# Designing a nanobody against a DUF4115 domain

The target is a DUF4115 domain-containing protein from Chromobacteriaceae.

Target sequence: MADAASGHIQLNAQQAAWISVIDATGKKLQYGTLEAGSSKELTGTPPFQLKIGNAAQVQLSFNGQPVALTDKIRGTTAKIELK

Starting nanobody, numbered sequentially along the chain: QVQLQESGGGLVQPGGSLRLSCAASGSSIIFDVWGWYRQAPGKQREQVATIFEDGDAEYADSVKGRFTISRDNAKNTVYLQMNSLKPEDTAVYYCNAVSFGGSDDYLGSWGQGTQVTVSS

Modelled complex:
């Protein structure tokens, strides 16, 4: 079993948002809509590739640290890699 | 109320090609994310290809290099070009369309599916 550092992702959706989170092994940790008012915690192998629809309504934390999405938003969607 | 209709499925020999289409009706909204999913008998539905509003696409590893997703916003339609088809591609293919507007009309609409059968 690989002992590479795991990454922990927290997502909080204020409104419904479509979210893709794929880890380094290609596993889809999240792939679909989070409902308004819901949250999700994910654990996987960094780096992670994230695409977040309705990103202004989503709060993202990585390993306990808030990640700003506002400068990553193009249209309504943010794309970000977490390492 | 959004309705999605898939078409283009059929029976094809291994190595063959098919082009699937999915058209949306009942909505004036341009969708943000389109997807193709498939479900073979006795298996869970799996993602095949996804296309975003900026044209970026994601594929399942099993279809990379063989399948291409594209969209035509003027026709409110998504396509899946399937080349080099294999027996393991046999499944019912579903399209899905999502809008980020928060309305029930925009979230999680699914089509009825179209059968693709690849047999030697």
């Amino acid at each position: 079993m690989a002992d590479a550092a795991s990454g922990h992702i927290q997502l909080n959706a204020q409104q419904a948002a479509w979210i893709s989170v794929i880890d380094a092994t290609g596993k889809k940790l999240q792939y679909g809509t989070l409902e308004a008012g819901s949250s999700k915690e994910l654990t996987g192998t960094p780096p992670f590739q994230l695409k977040i629809g309705n990103a202004a309504q989503v709060q993202l934390s990585f390993n306990g640290q808030p990640v700003a999405l506002t400068d990553k938003i193009r249209g309504t969607t943010a794309k970000i890699e977490l390492k | 109320q959004v309705q999605l209709q898939e078409s283009g499925g059929g029976l094809v020999q291994p190595g063959g090609s098919l082009r699937l289409s999915c058209a949306a009706s009942g909505s004036s909204i341009i969708f943000d994310v389109w997807g193709w999913y498939r479900q073979a008998p006795g298996k869970q539905r799996e993602q095949v290809a996804t296309i975003f509003e900026d044209g970026d696409a994601e594929y399942a590893d099993s279809v990379k290099g063989r399948f291409t997703i594209s969209r035509d916003n003027a026709k409110n339609t998504v396509y899946l070009q399937m080349n080099s088809l294999k027996p393991e591609d046999t499944a019912v293919y579903y399209c899905n369309a999502v809008s980020f507007g928060g309305s029930d009309d925009y979230l999680g609409s699914w089509g009825q599916g179209t059968q693709v059968t690849v047999s030697s």

All structures and outcomes here come from comparing computer predictions, and none is measured.

## E58I

Binder E58 sits in CDR2, with no known partners because the starting design cannot be placed reliably on the target. What does E58I do to predicted affinity?

It lowers it. Trading the acid for a branched hydrocarbon leaves the placement uncertain, so no contact explains the drop. The starting design remains the parent sequence.

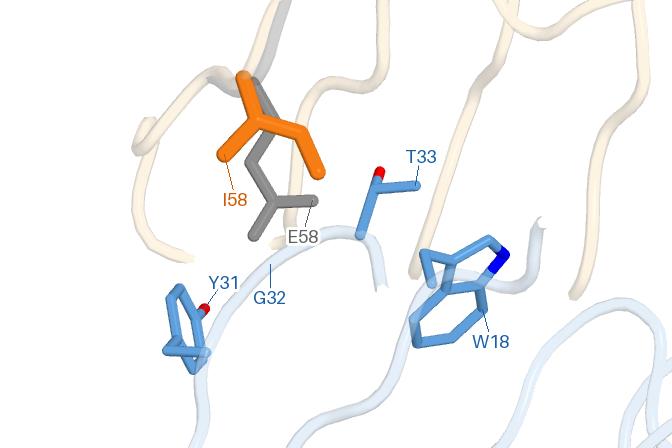
E58I near target W18, Y31, G32 and T33, with the old side chain gray, the new one orange and target residues blue. In every panel, a dashed line is a polar contact in that particular model; the text follows the consensus of the predictions, so the two can differ.

## D56N and E58T

This trial replaces two CDR2 acids, neither with known contacts, with neutral polar residues. Is the modelled binder better, worse or equivalent?

Worse, and still without a reliable pose. The lost negative charge may matter, but the two substitutions cannot be separated.

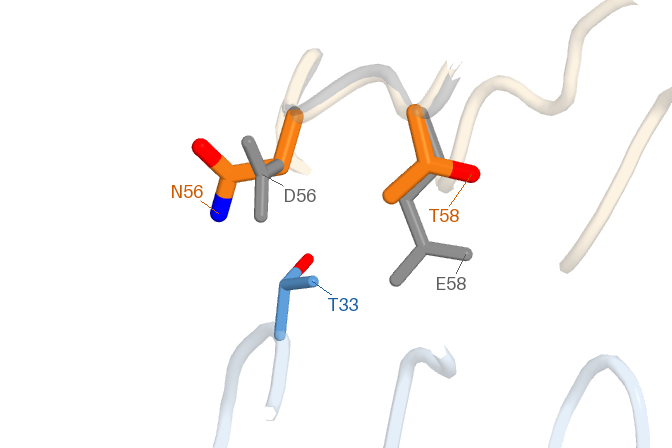
D56N and E58T, shown with target T33.

## D56W

Here binder D56, its partners still unknown, becomes a large aromatic. Is that a predicted improvement or a regression?

A regression. The model again settles on no position, leaving it unclear whether the added bulk or the missing charge is responsible.

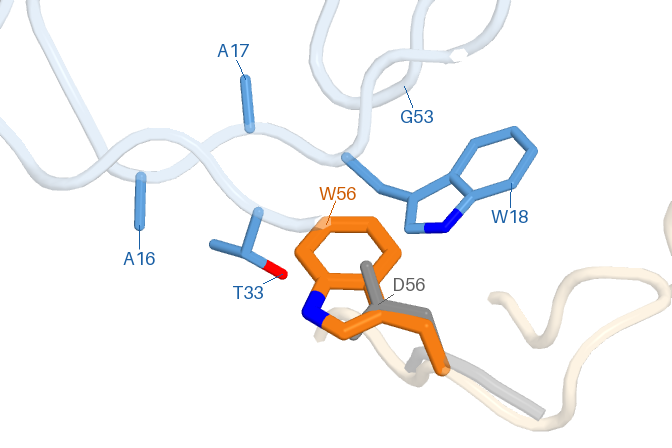
D56W, shown with target A16, A17, W18, T33 and G53.

## V33A and V98I

Two binder valines without established contacts change size: V33 in CDR1 shrinks and V98 in CDR3 grows. Is the variant expected to hold the target as well as before?

No, it holds less well in the prediction. Its placement is too uncertain to suggest why.

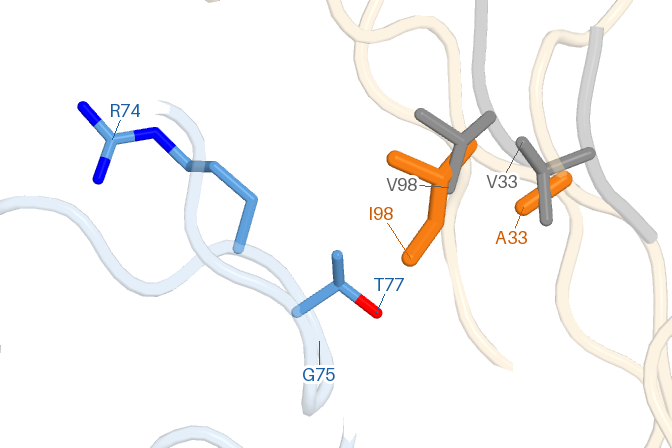
V33A and V98I, shown with target R74, G75 and T77.

## D56I and F100N

The binder's CDR2 swaps an acid for a hydrophobic residue, while CDR3 swaps an aromatic ring for an amide. Neither old residue has known partners. Would this variant bind less well than the parent sequence?

Yes, it is predicted to. No dependable pose emerges, and either substitution could be responsible.

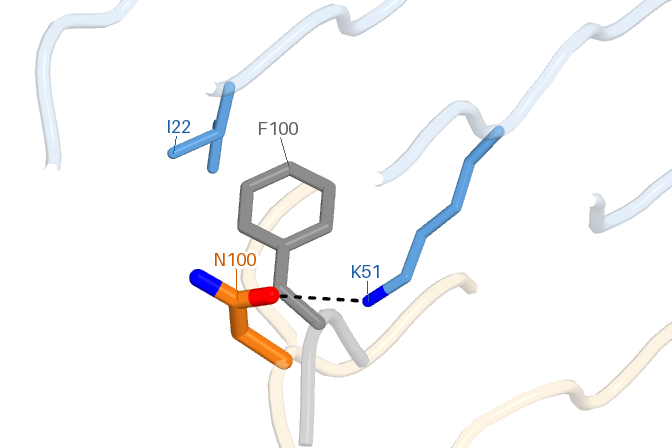
F100N, shown with target I22 and K51.

## D32N and G102L

D32N neutralizes an acid in CDR1, and G102L replaces a flexible glycine in CDR3. Neither position has known contacts yet. In deciding what to keep, should we expect weaker binding?

No, predicted binding improves, and the nanobody now has a credible pose. Binder N32 hydrogen-bonds to T76 in a target loop, while L102 makes no lasting contact. The amide may suit that threonine, or leucine may restrict CDR3's motion, but the credit belongs to the pair. Both are carried into the new parent sequence.

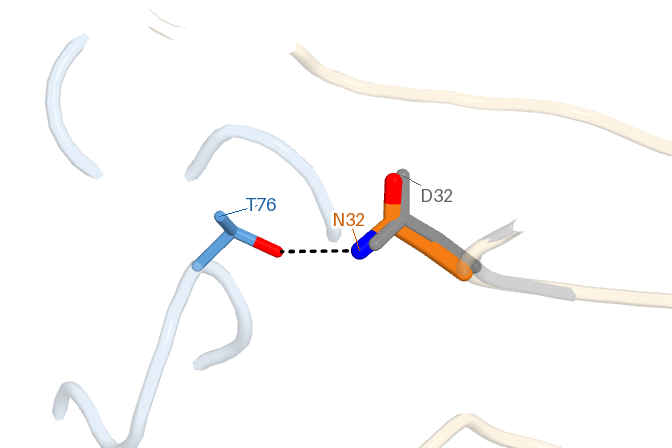
D32N, shown with target T76.

## T50P and D56S

In this pose, binder T50 in CDR2 rests against target W18 and Y31 and hydrogen-bonds to Y31. Binder D56 forms salt bridges with target K51 and K79. All these target residues lie in strands. What do T50P and D56S do to computed affinity?

They lower it, and the pose becomes unreliable. Proline lacks threonine's hydroxyl and constrains the backbone, while serine has no charge to pair with lysine. Either could explain the loss.

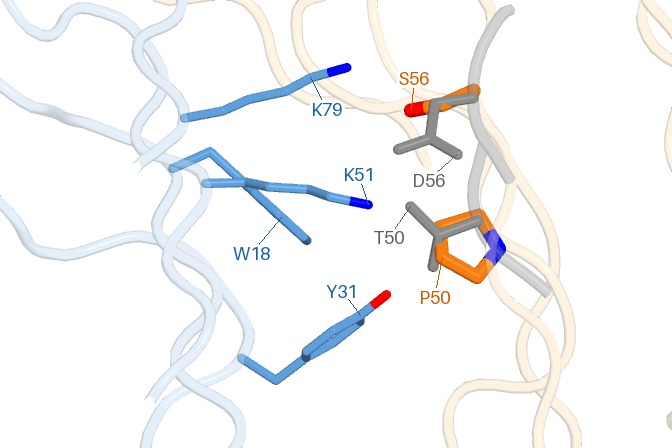
T50P and D56S, shown with target W18, Y31, K51 and K79.

## T50Y and D56K

Now binder T50, beside target W18 and Y31, becomes aromatic, and D56, paired with target K51 and K79, becomes basic. Does the model make this a better, worse or equivalent binder?

Much worse, with no clear pose. Tyrosine may be too large for threonine's place, and the new lysine would face like charges.

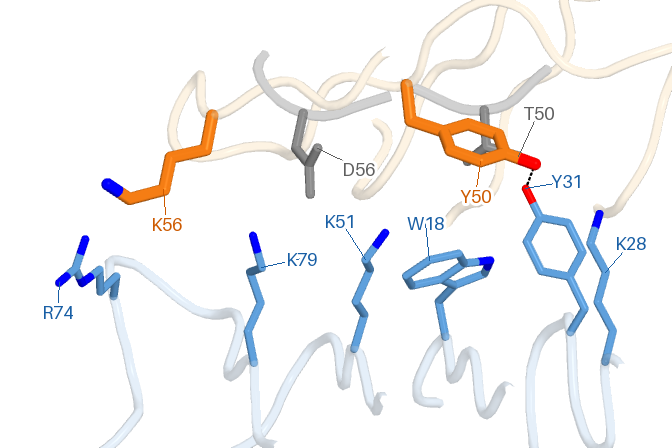
T50Y and D56K, shown with target W18, K28, Y31, K51, R74 and K79.

## N32H and V33W

In CDR1, binder N32 hydrogen-bonds to target T76, and V33 lies against target W18. Are larger, ring-bearing side chains here a predicted improvement or a regression?

A regression, and the placement turns uncertain. Tryptophan may crowd W18, or histidine may fit poorly beside T76. The trial cannot distinguish these possibilities.

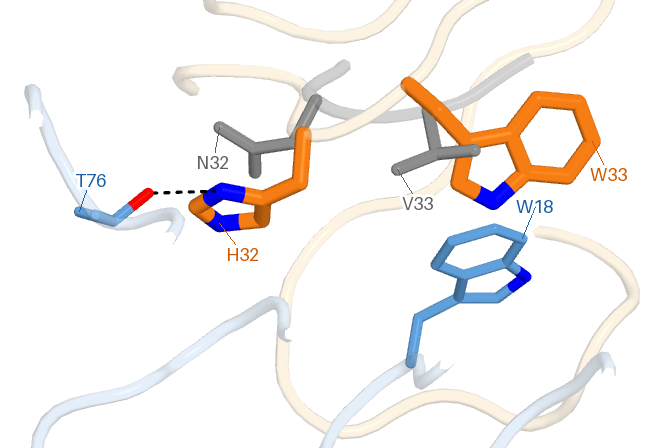
N32H and V33W, shown with target W18 and T76.

## T50V and E53V

Binder T50 contacts target W18 and Y31. Nearby in CDR2, E53 hydrogen-bonds to target T76, including its backbone, and to T77. With valine at both positions, is the binder expected to hold on as well?

No, its predicted hold is far weaker and the pose is unresolved. Valine keeps threonine's shape but cannot hydrogen-bond to Y31, nor can it replace the glutamate's bonds. The loss of polar groups is a plausible cause, though neither position is tested alone.

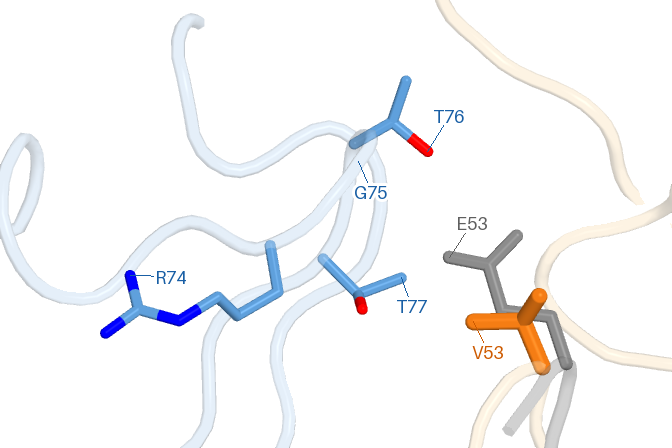
E53V, shown with target R74, G75, T76 and T77.

## T50L and D54E

T50L puts a larger hydrocarbon at the binder's contact with target W18 and Y31. D54E lengthens a CDR2 acid that forms a salt bridge with target K79. Would the variant bind less well?

Yes, far less well by prediction, and it cannot be placed with confidence. Like the other replacements for T50, leucine changes both the fit and the hydrogen bonding at Y31. The longer acid may also contribute.

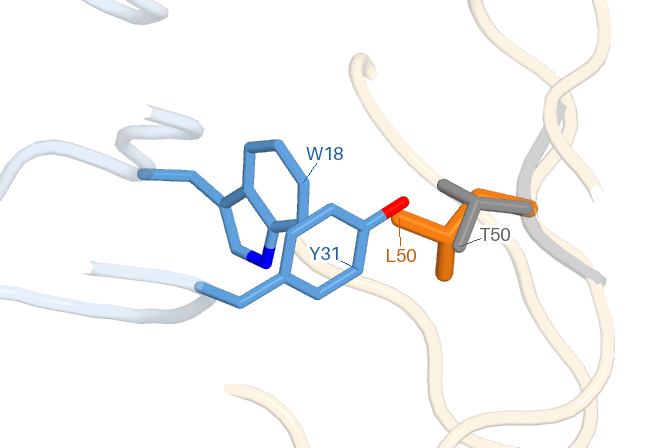
T50L, shown with target W18 and Y31.

## N32D and E58L

N32D restores the binder's original acid at the contact with target T76. E58L replaces a glutamate that hydrogen-bonds to target Y31, forms a salt bridge with K51 and lies against both. Should we expect worse binding than from the parent sequence?

Yes, predicted binding is much worse, with no trustworthy pose. Leucine could supply packing but none of glutamate's polar interactions. The reversal at position 32 may share the blame.

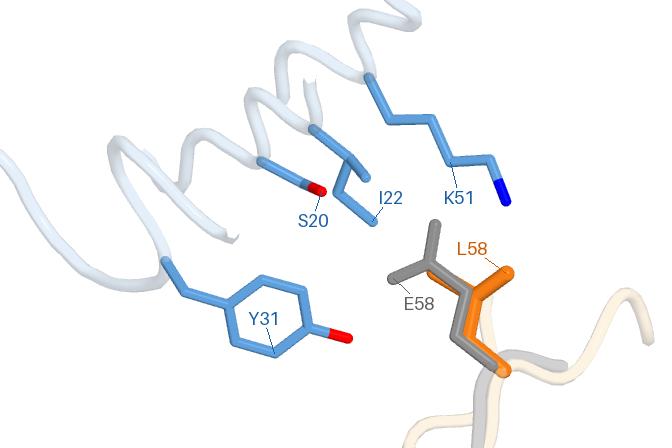
E58L, shown with target S20, I22, Y31 and K51.

## F52Y and D54E

Binder F52 in CDR2 nestles against target W18 and K51, and D54 pairs with target K79. What does adding a hydroxyl to one and a methylene to the other do to modelled affinity?

It lowers it, and the pose becomes doubtful. Both changes are conservative, which suggests that this patch is sensitive to shape, although D54E is never tested alone.

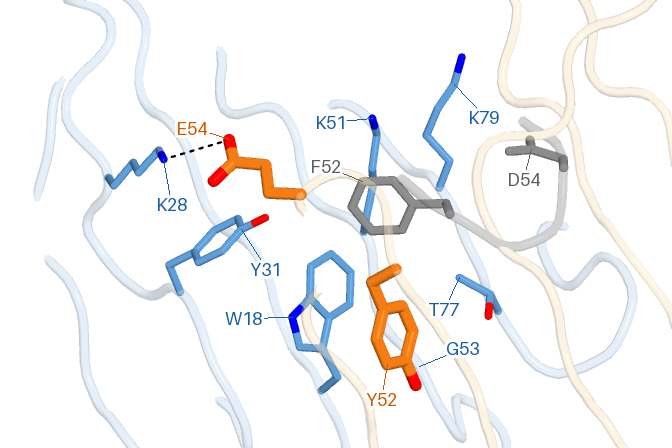
F52Y and D54E, shown with target W18, K28, Y31, K51, G53, T77 and K79.

## G108S

Binder G108, late in CDR3, has no persistent contact with the target. With serine here, is the predicted binder better, worse or equivalent?

Much better. S108 makes no steady contact either, but nearby binder Y106 now packs against target A17. Serine allows fewer backbone conformations than glycine, so it may steady the loop and help position that tyrosine. G108S joins the parent sequence.

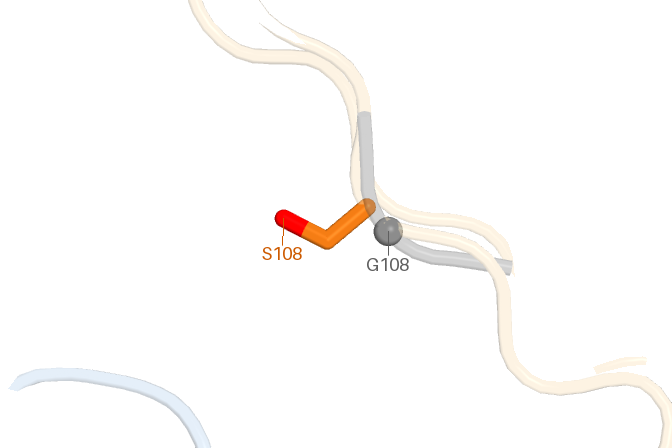
G108S, with no target residue close enough to be drawn.

## S99Y and D104L

Both positions are in the binder's CDR3: S99 has no regular target partner, and D104 only grazes target Q15. Is the bulkier, more hydrophobic pair an improvement or a regression in computed binding?

An improvement. Neither new side chain keeps a contact with the target, and binder E53 loses a hydrogen bond to target T76, so the contacts do not explain the gain. An effect on loop shape is possible. Both substitutions are carried forward.

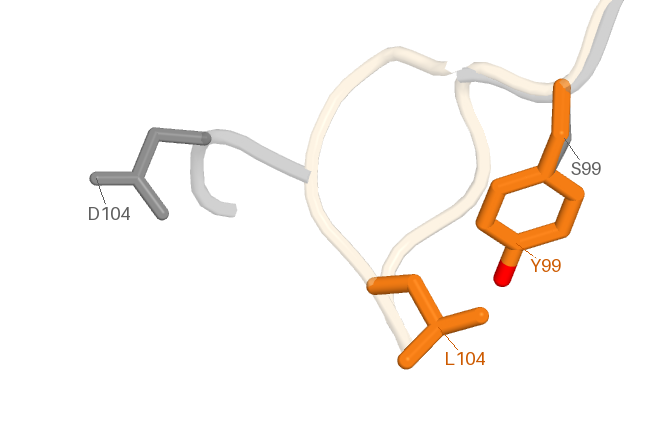
S99Y and D104L, with no target residue close enough to be drawn.

## Y106T

Binder Y106 in CDR3 covers target A16, A17 and T33 and hydrogen-bonds to T33. Threonine keeps a hydroxyl on a much shorter side chain. Is the variant predicted to hold on as well?

No, far less well. T106 reaches only A16, and binder V98 loses contact with target W18. Binder N32 and E53 gain hydrogen bonds to target T76, and F100 picks up target A17, but these do not compensate. The tyrosine ring probably provides the area to cover the small alanines and the reach to bring its hydroxyl to T33.

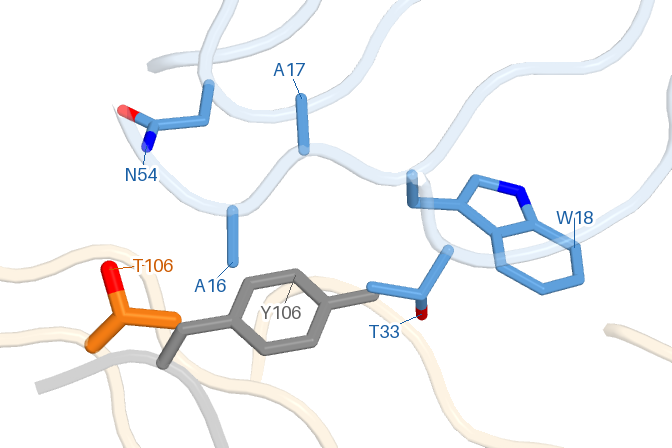
Y106T, shown with target A16, A17, W18, T33 and N54.

## D56R

This trial changes only binder D56, the salt-bridge partner of target K51 and K79. Would arginine here bind less well?

Yes, predicted binding falls sharply and no reliable pose remains. Arginine cannot form those salt bridges and probably repels both lysines. The result fits a preference for an acid, since every variant that removes D56 fares worse than its parent sequence.

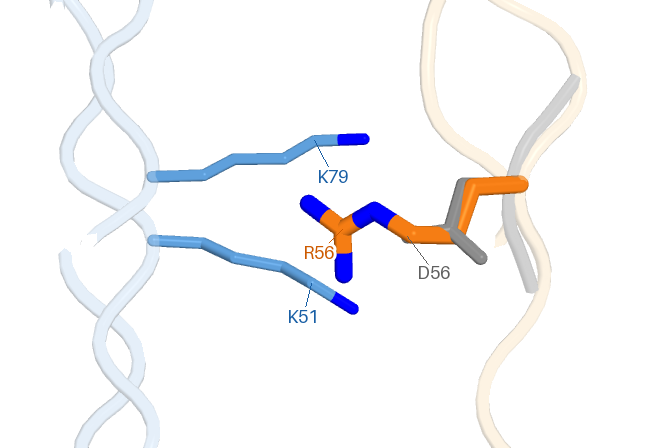
D56R, shown with target K51 and K79.

## D54R

Binder D54 pairs with target K79, and arginine reverses its charge. In choosing whether to keep it, should we expect worse binding?

Yes, the computed loss is large and the placement is uncertain. A long, positive side chain probably suits K79 poorly. Charge may not be everything, since both variants carrying glutamate here also fare worse, albeit alongside other substitutions.

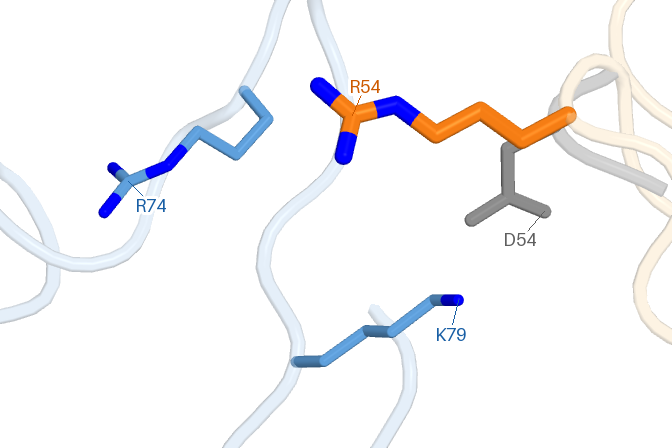
D54R, shown with target R74 and K79.

## What this target wants from a binder

The best design combines D32N, S99Y, G102L, D104L and G108S. It is predicted to bind far better than the starting nanobody, with moderate confidence in its interface.

Final sequence: QVQLQESGGGLVQPGGSLRLSCAASGSSIIFNVWGWYRQAPGKQREQVATIFEDGDAEYADSVKGRFTISRDNAKNTVYLQMNSLKPEDTAVYYCNAVYFGLSLDYLSSWGQGTQVTVSS

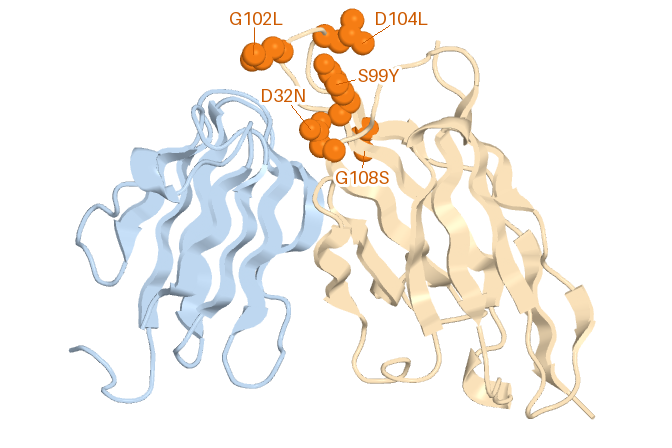
The whole final complex, with the target pale blue, the binder pale orange and side chains that differ from the start as orange spheres.

The predictions favor acids facing the target's lysines: binder D54 with K79, D56 with K51 and K79, and E58 with K51. E58 also hydrogen-bonds to target S20 and Y31. The single substitutions give the strongest support to D54 and D56.

They also favor hydrophobic packing around target W18, supplied by binder V33, F52, V98 and F100, with F100 extending to target G53, N54 and T76. Small, polar T50 fits against target W18 and Y31, although the evidence for it comes from paired substitutions. Framework Q47, never varied, adds packing and hydrogen bonds at target K28 and Y31.

In CDR3, the predictions favor tyrosine at 106 to span target A16, A17 and T33, and serine over glycine at 108. None of the retained substitutions contacts the target steadily in the final model, so their benefit may lie in shaping the loops.

The changes to avoid, according to these predictions, are basic residues at binder positions 54 and 56, a short side chain at 106 and, more tentatively, extra bulk or lost hydrogen bonds beside target W18 and Y31.